Target, the YjcQ protein: MAKDDYFVLAYRILRYLYECFKAGEQAELEMFGPDALGINNGYWINLLESLVVEGYITGISFRSAVGRIHEAKVYGAKITQKGIEFLEDNSKMKKAAQFLRSVKETVPGL

Starting binder, a nanobody (VHH): QVQLVESGGGMVQPGGSLRLSCAASGFFLRYALMSWVRRAPGKGPEWVSVIKSYFGDTSYADSVEGRFTISRDNAKNTLYLQMNSLKPEDTALYYCARRSITSSDDGRIYWGQGTQVTVSS

Modelled complex:
Amino acid sequence: MAKDDYFVLAYRILRYLYECFKAGEQAELEMFGPDALGINNGYWINLLESLVVEGYITGISFRSAVGRIHEAKVYGAKITQKGIEFLEDNSKMKKAAQFLRSVKETVPGL
Amino acid sequence: QVQLVESGGGMVQPGGSLRLSCAASGFFLRYALMSWVRRAPGKGPEWVSVIKSYFGDTSYADSVEGRFTISRDNAKNTLYLQMNSLKPEDTALYYCARRSITSSDDGRIYWGQGTQVTVSS
């Protein structure tokens, strides 16, 4: 897997949101934004839209201009029960977690 | 009642090292975007470094990259800035900062009182 792989990035977003969910902390947009993930804005928008459409996260809306989505508005982003099940049970999420452990030796407690 | 308390500043010769600490209370810093900002005499605030993800990704201002290292200890709820190869240009009041992202705060930035770093011979 590459660090910009869809499932690696989805895991990073869902894991952060789930940890915030468990802690009762409000998730911060910049903690899973395009700069944090190391990706361009277009891919970031596609990624967020995919997670919203699949029902894994809520609290995000999208703004289009000239027939193209170019902005995401984040208000109270949260993982859903469906997102938790995907994060914890899906084989791609397990592989993404293994990949991140192998390349992120300085990230404690993943 | 977010509180940030910086410490570890002092006077040091050029080429020296210091480690700054920022003790956080009222929130868990592992879930928040945390940064170091400095204010040199007669200048406005300058961004220095940030931990920008839950997974520990970092960024640095060009002027400090390769010399400074941001880190955190989640068990102690403490942010650090290891400063090596210090230069007179690094003389400043150093703050840790957290932007508040609650439904009522609209992105307000929380700062500590700062810790003074003075680099001179």

The site ran along a target helix from Tyr11 to Ala23, through a loop carrying Glu25 and Glu28, to helical residues including Glu30, Met31, Asp35 and Ala36. A strand and loop spanning Ala72 to Gly76 lay alongside. Of the nanobody's three binding loops, CDR1 lay against target Tyr16 to Met31, CDR2 faced the first helix and Asp35, and CDR3 paired its Arg98 and Arg99 with target Glu28 and Glu30. Numbering is sequential along each chain and follows no antibody scheme.

All structures and binding effects described here were computed, and none was measured experimentally.

## Round 1: position 103

The first change put leucine in place of Ser103, a CDR3 residue that only grazed target Tyr75. With leucine there, the binder was predicted to bind far worse. No reliable pose emerged, and so slight an original contact did not explain the loss.

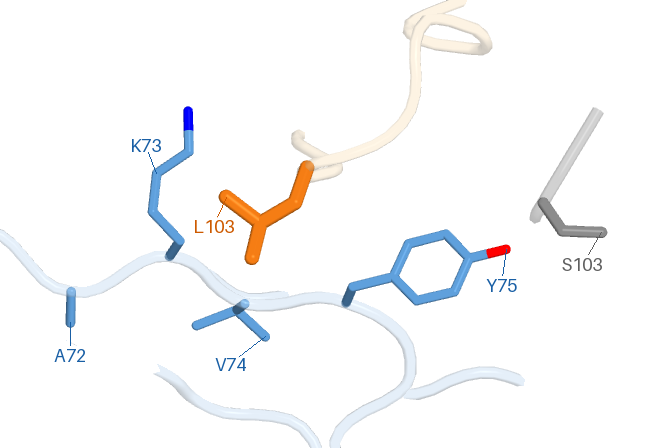
Leucine (orange) in place of Ser103 (gray), overlaid on the reference pose beside target Ala72 to Tyr75 (blue). These views use one predicted model apiece and draw its polar contacts as dashes; the text counts only contacts that most of the models share.

## Round 2: position 54

Asparagine was tried in place of Tyr54, which rested against target Tyr16 and Glu19 from CDR2. Introduced into the reference, still the starting design, it produced a large loss in predicted binding. The binder could not be placed with confidence, perhaps because a short amide cannot cover the helix as an aromatic ring does.

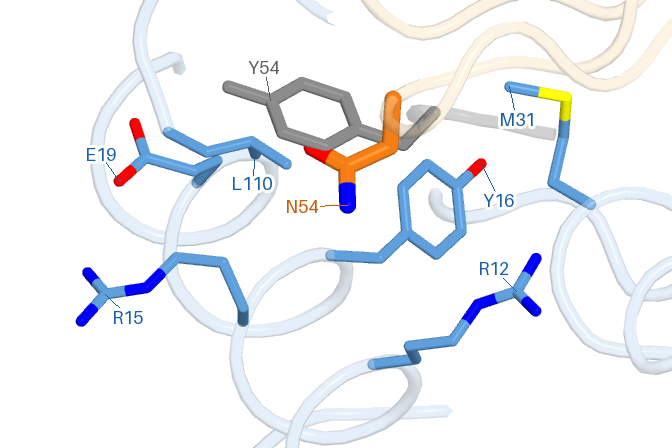
Asparagine in place of Tyr54, overlaid on the reference pose near target Arg15, Tyr16 and Glu19.

## Round 3: position 101

Serine went in place of Ile101, a CDR3 residue that leaned on target Glu28. Predicted binding improved over the reference, and this variant became the new reference. Ser101 formed a backbone-to-backbone hydrogen bond with target Leu29, while binder Thr102, Ser103 and Ser104 gained packing against target Gln26, Tyr75 and Lys73, respectively. The smaller side chain probably let the whole loop settle closer.

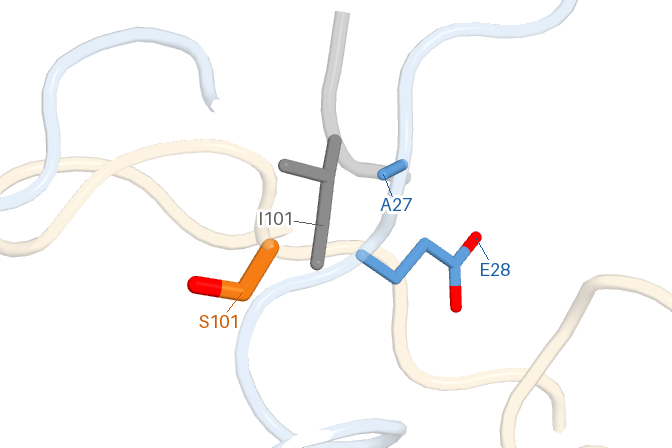
Serine in place of Ile101, with target Ala27 and Glu28.

## Round 4: positions 32 and 52

This round combined serine in place of Ala32 with methionine in place of Lys52. Ala32, in CDR1, brushed target Glu28 and Met31. Lys52, in CDR2, lay against target Asp35 and Ala36, forming a salt bridge to the aspartate and a hydrogen bond to its backbone. Were the pair adopted, the target was expected to be held far more weakly. No dependable pose resulted. Losing the positive charge was a likely cause, though neither change was tested alone.

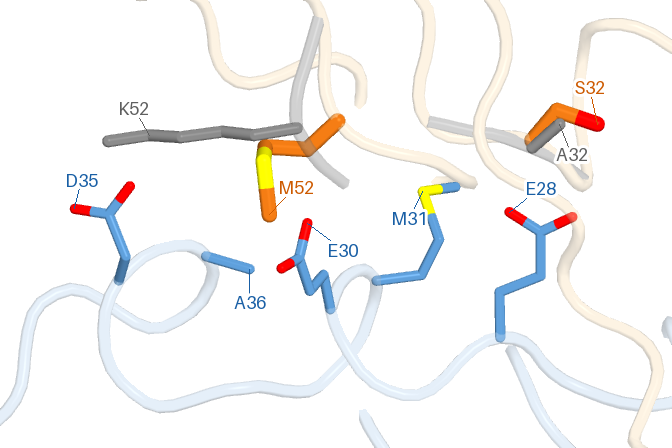
Serine in place of Ala32 and methionine in place of Lys52, overlaid on the reference pose near target Glu28, Met31 and Asp35.

## Round 5: positions 52 and 104

Isoleucine in place of Lys52, the partner of target Asp35, came with phenylalanine in place of Ser104. That CDR3 serine touched target Lys73 and hydrogen-bonded to the backbone of Val74. With both in place, the binder was predicted to bind much worse, and its position was uncertain. Each change removed a hydrogen-bonding side chain, so either could have contributed.

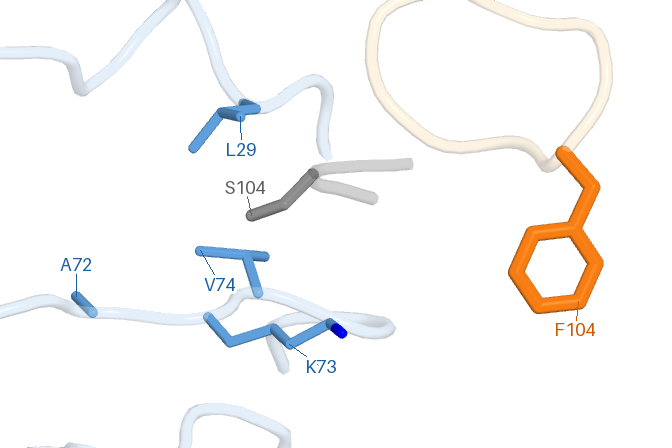
Phenylalanine in place of Ser104, overlaid on the reference pose near target Leu29, Lys73 and Val74.

## Round 6: position 101

Phenylalanine was put in place of Ser101, whose backbone bonded to target Leu29. Introduced into the reference, it produced a loss in computed binding. The ring lay against target Glu30, but binder Arg99 lost its packing there, as did Ser104 on target Lys73. Like the original isoleucine, a bulky residue seemed to keep the loop from seating well.

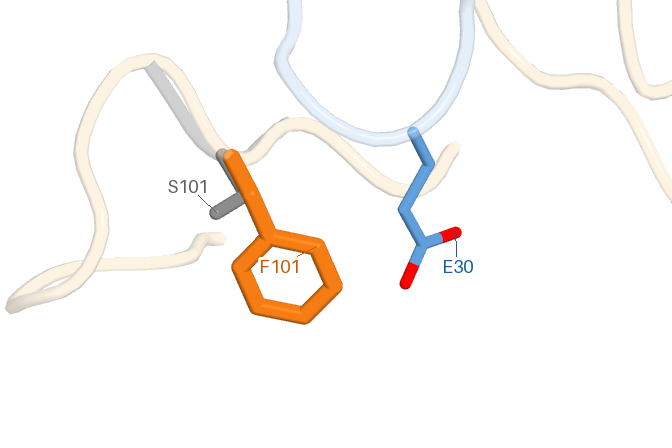
Phenylalanine in place of Ser101, with target Glu30.

## Round 7: position 57

Proline went in place of Asp57, which formed a salt bridge from CDR2 to target Arg12. Predicted binding deteriorated sharply versus the reference, leaving no trustworthy pose. Proline both removes the charge and restricts the backbone, and either effect may have mattered.

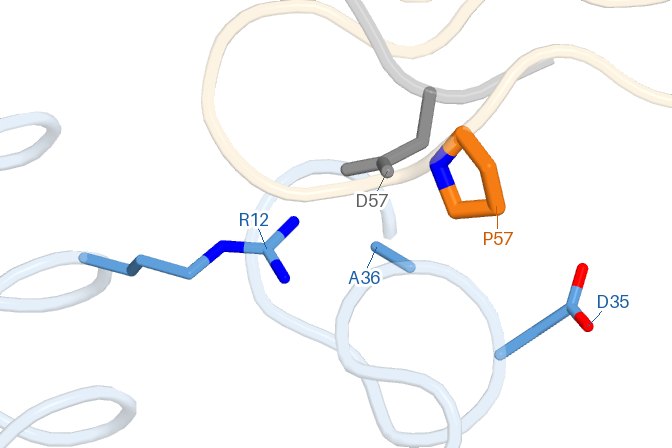
Proline in place of Asp57, overlaid on the reference pose near target Arg12, Asp35 and Ala36.

## Round 8: positions 30 and 31

CDR1 received tyrosine in place of Arg30 and alanine in place of Tyr31. Arg30 hardly reached target Met31, whereas Tyr31 contacted target Glu19, Cys20, Ala23 and Glu25 and hydrogen-bonded through its backbone to Tyr16. Were these changes adopted, the target was expected to be held far more weakly. The complex could not be modelled confidently, plausibly because alanine left the tyrosine's broad patch uncovered, although this round did not separate the two changes.

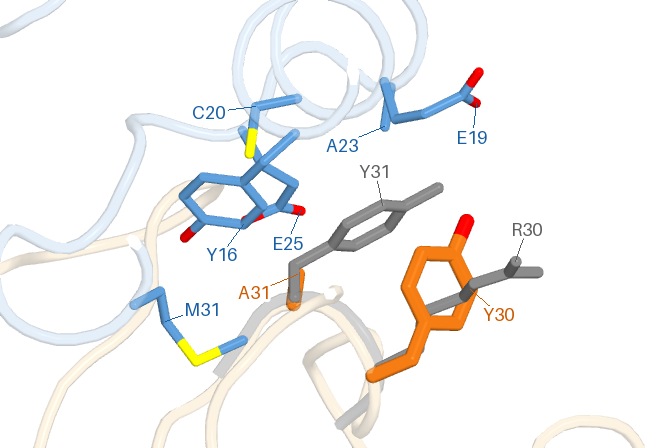
Tyrosine in place of Arg30 and alanine in place of Tyr31, overlaid on the reference pose near target Tyr16, Cys20 and Ala23.

## Round 9: position 52

Arginine was tried in place of Lys52, which paired with target Asp35 and touched Ala36. With arginine there, the binder was predicted to bind far worse. No reliable pose was found. Positive charge alone was apparently insufficient, and the broader guanidinium group may not have fitted where the lysine's amine sat.

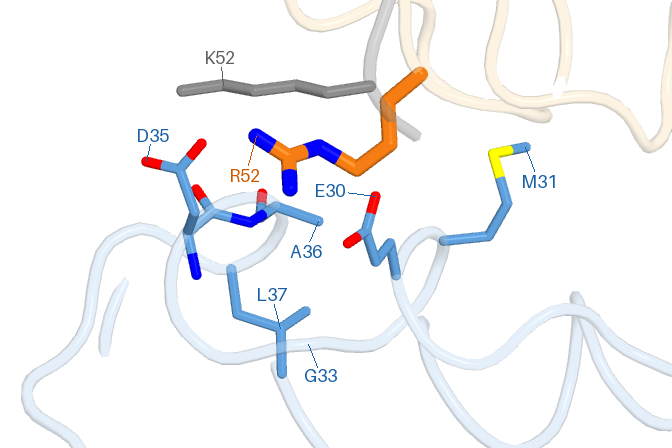
Arginine in place of Lys52, overlaid on the reference pose near target Met31, Asp35 and Ala36.

## Round 10: positions 33 and 99

Arginine in place of Leu33 accompanied lysine in place of Arg99. Both original residues lay against target Glu30, and Arg99 also formed a salt bridge with it. Introduced into the reference, the pair produced a large predicted loss in binding, with no settled pose. Shape may have mattered more around this glutamate than extra charge, but the individual effects remained unknown.

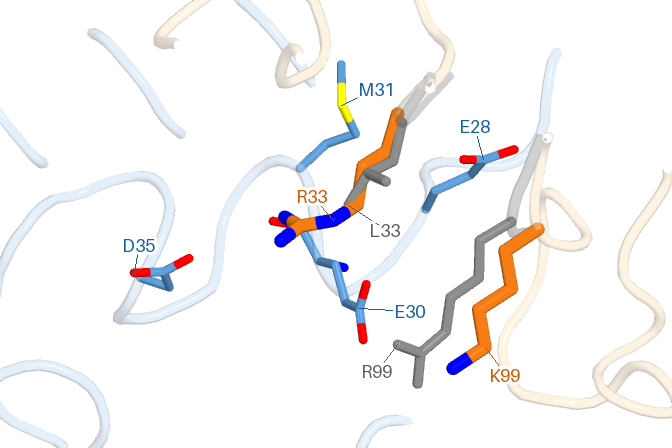
Arginine in place of Leu33 and lysine in place of Arg99, overlaid on the reference pose near target Glu28, Glu30 and Met31.

## Round 11: positions 52 and 101

Asparagine went in place of Lys52 and phenylalanine in place of Ser101, the partners of target Asp35 and Leu29, respectively. Computed binding deteriorated steeply versus the reference, and the pose was unreliable. Phenylalanine alone had cost less in round 6, suggesting that the short, neutral asparagine added to the damage.

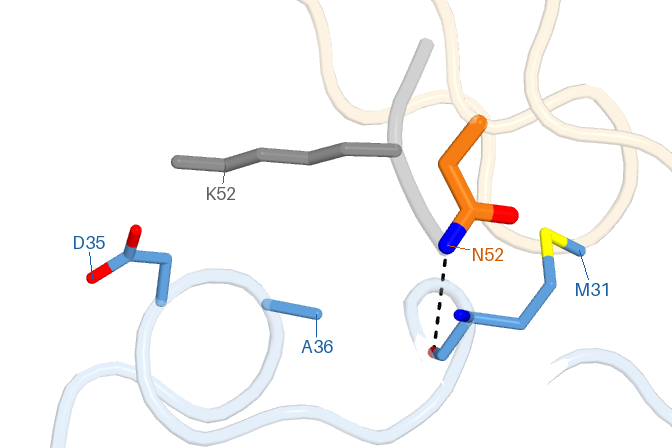
Asparagine in place of Lys52, with target Met31, Asp35 and Ala36.

## Round 12: position 103

Asparagine was put in place of Ser103, which by now rested on target Tyr75. Were it adopted, the target was expected to be held about equally tightly, so serine stayed. Asn103 kept the Tyr75 contact, and both it and binder Thr102 gained hydrogen bonds to the backbone of target Gly76. These may only have repaid the cost of stripping water from the polar groups.

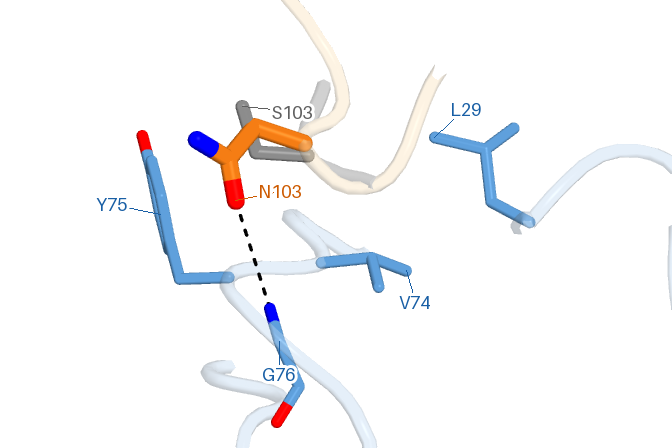
Asparagine in place of Ser103, with target Val74, Tyr75 and Gly76.

## Round 13: position 104

Phenylalanine in place of Ser104, which engaged target Lys73 and the Val74 backbone, was now tested alone. With it in place, the binder was predicted to bind worse. Phe104 found no lasting contact, and the bond from binder Ser101 to target Leu29 disappeared, as did the salt bridge from binder Asp105 to Lys73. Binder Phe55 gained contact with target Leu110. The ring probably dislodged CDR3, and the larger loss in round 5 implied a further cost from isoleucine at 52.

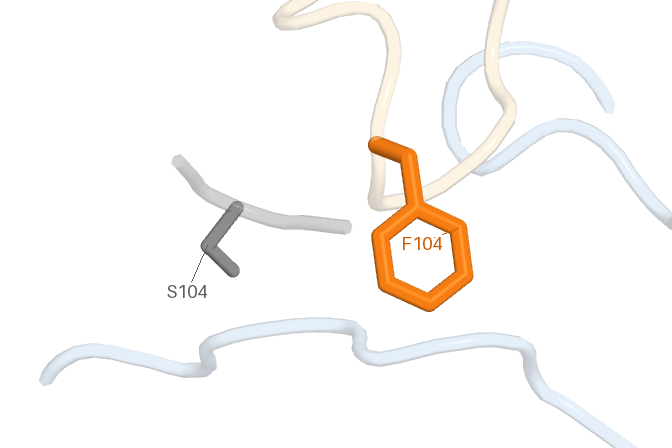
Phenylalanine in place of Ser104, with the reference binder overlaid on the new pose and no target residue near enough to draw.

## Round 14: position 54

Leucine went in place of Tyr54, which covered target Tyr16 and Glu19. Predicted binding deteriorated greatly versus the reference. Leucine still reached Tyr16 but not Glu19, and a new hydrogen bond from binder Ser100 to target Glu28 did not compensate. Together with round 2, this suggested that the position needed tyrosine's reach or flat ring.

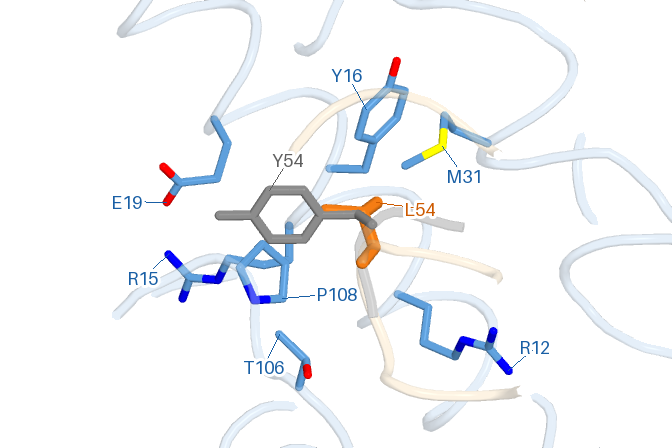
Leucine in place of Tyr54, with target Arg15, Tyr16 and Glu19.

## Round 15: positions 31 and 99

Aspartate in place of Tyr31 was paired with glycine in place of Arg99. The tyrosine sat among target Glu19, Cys20, Ala23 and Glu25, and the arginine bridged to Glu30. Were both adopted, the target was expected to be held much more weakly. No credible pose remained. An acid between two glutamates and a missing salt bridge were both plausible causes.

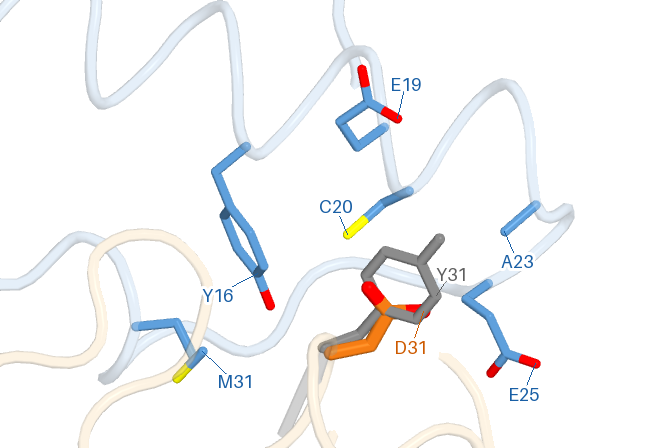
Aspartate in place of Tyr31, overlaid on the reference pose near target Glu19, Cys20 and Glu25.

## Round 16: positions 32 and 53

Histidine went in place of Ala32, which skimmed target Glu28 and Met31, and isoleucine in place of Ser53, which lightly met target Arg12, Met31 and Ala36. With these in place, the binder was predicted to bind far worse and could not be positioned reliably. Both side chains grew, so crowding at either was possible.

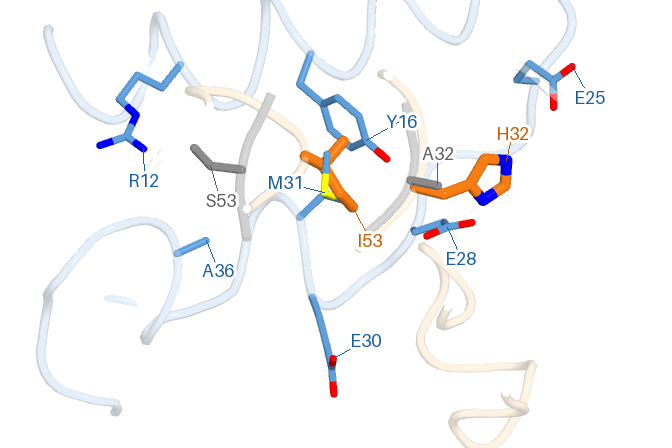
Histidine in place of Ala32 and isoleucine in place of Ser53, overlaid on the reference pose near target Arg12, Glu28 and Met31.

## Round 17: positions 55 and 104

Tryptophan in place of Phe55 came with valine in place of Ser104. Phe55 lay across target Tyr11, Arg12 and Arg15, while Ser104 engaged target Lys73 and Val74. Introduced into the reference, the pair produced a loss in modelled binding. Trp55 kept the helix contacts and added target Val107, but Val104 made no stable contact. Binder Ser103 and Asp105 also let go of target Tyr75 and Lys73. The pattern pointed toward position 104 without isolating it.

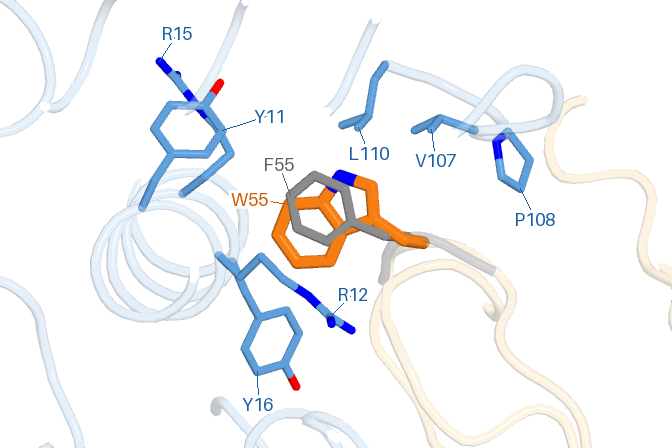
Tryptophan in place of Phe55, with target Tyr11, Arg12, Arg15 and Val107.

## Round 18: positions 31 and 53

Leucine went in place of Tyr31, which contacted target Glu19, Cys20, Ala23 and Glu25, and threonine in place of Ser53, which only skirted target Arg12, Met31 and Ala36. Predicted binding improved greatly over the reference, and both changes were carried forward.

Leu31 kept the backbone hydrogen bond to target Tyr16 and now packed against that residue too, leaving Ala23 to binder Phe28. Thr53 settled on target Ala36, binder Tyr54 reached target Arg15, and binder Ser100 hydrogen-bonded to target Glu28. A more compact hydrophobic residue and an added methyl group may have tightened the fit, but neither could be credited alone.

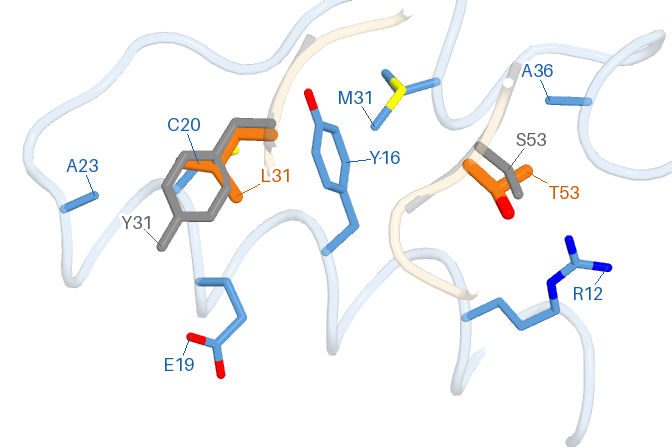
Leucine in place of Tyr31 and threonine in place of Ser53, with target Tyr16, Glu19, Cys20 and Ala36.

## Round 19: position 30

Tyrosine was tried in place of Arg30, which made only glancing contact with target Ala23 and Met31. Were it adopted, the target was expected to be held about as tightly, and arginine was retained. Tyr30 merely grazed Met31, consistent with a peripheral position. Although the reference had since changed, this suggested that alanine at 31 drove the loss in round 8.

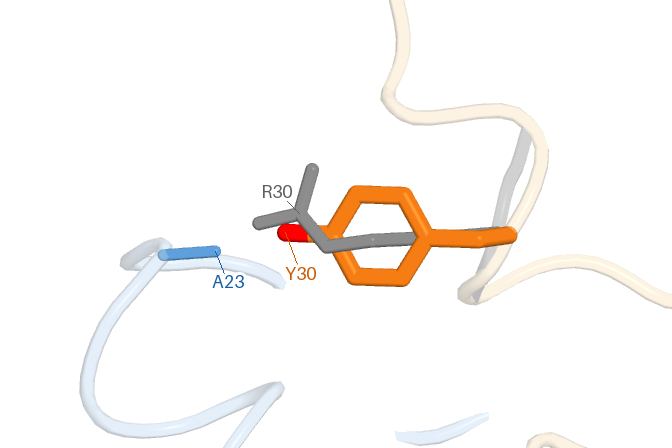
Tyrosine in place of Arg30, with target Ala23.

## The resulting design

The best design carried leucine in place of Tyr31, threonine in place of Ser53 and serine in place of Ile101. It was predicted to bind far better than the start, with a confidently modelled interface.

Its sequence: QVQLVESGGGMVQPGGSLRLSCAASGFFLRLALMSWVRRAPGKGPEWVSVIKTYFGDTSYADSVEGRFTISRDNAKNTLYLQMNSLKPEDTALYYCARRSSTSSDDGRIYWGQGTQVTVSS

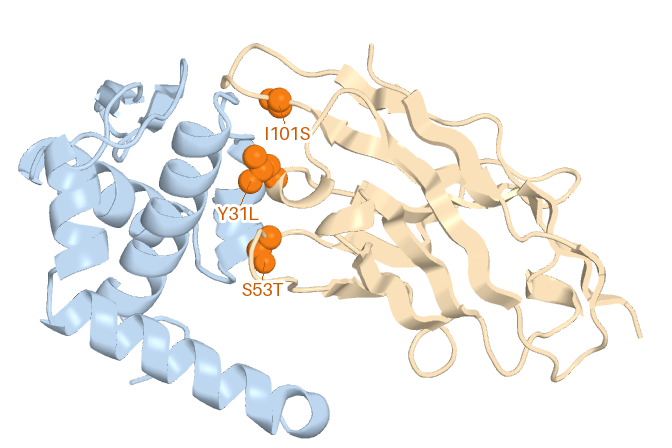
The final complex, with the target pale blue, the binder pale orange and side chains that differ from the start as orange spheres.

The predictions favored a binder that covered the target's first helix with hydrophobic and aromatic side chains: Phe28, Leu31, Tyr54 and Phe55. Binder Leu33 and Thr53 extended that packing to target Met31 and Ala36. Matched charges surrounded it, with binder Lys52, Asp57, Arg98 and Arg99 facing target Asp35, Arg12, Glu28 and Glu30, respectively. In CDR3, small serines at 101 and 104 were preferred, probably because they let the loop hydrogen-bond to the target backbone at Leu29 and Val74. Position 30 tolerated tyrosine, and 103 tolerated asparagine.

The predictions argued against replacing Lys52, even with arginine, and against shortening Tyr54, putting proline at 57 or adding hydrophobic bulk at 101, 103 or 104. Paired changes also cast doubt on alanine or aspartate at 31 and on large residues at 32 and 53. Overall, they favored close packing on the helix, intact salt bridges and a CDR3 slim enough to lie against the target's backbone.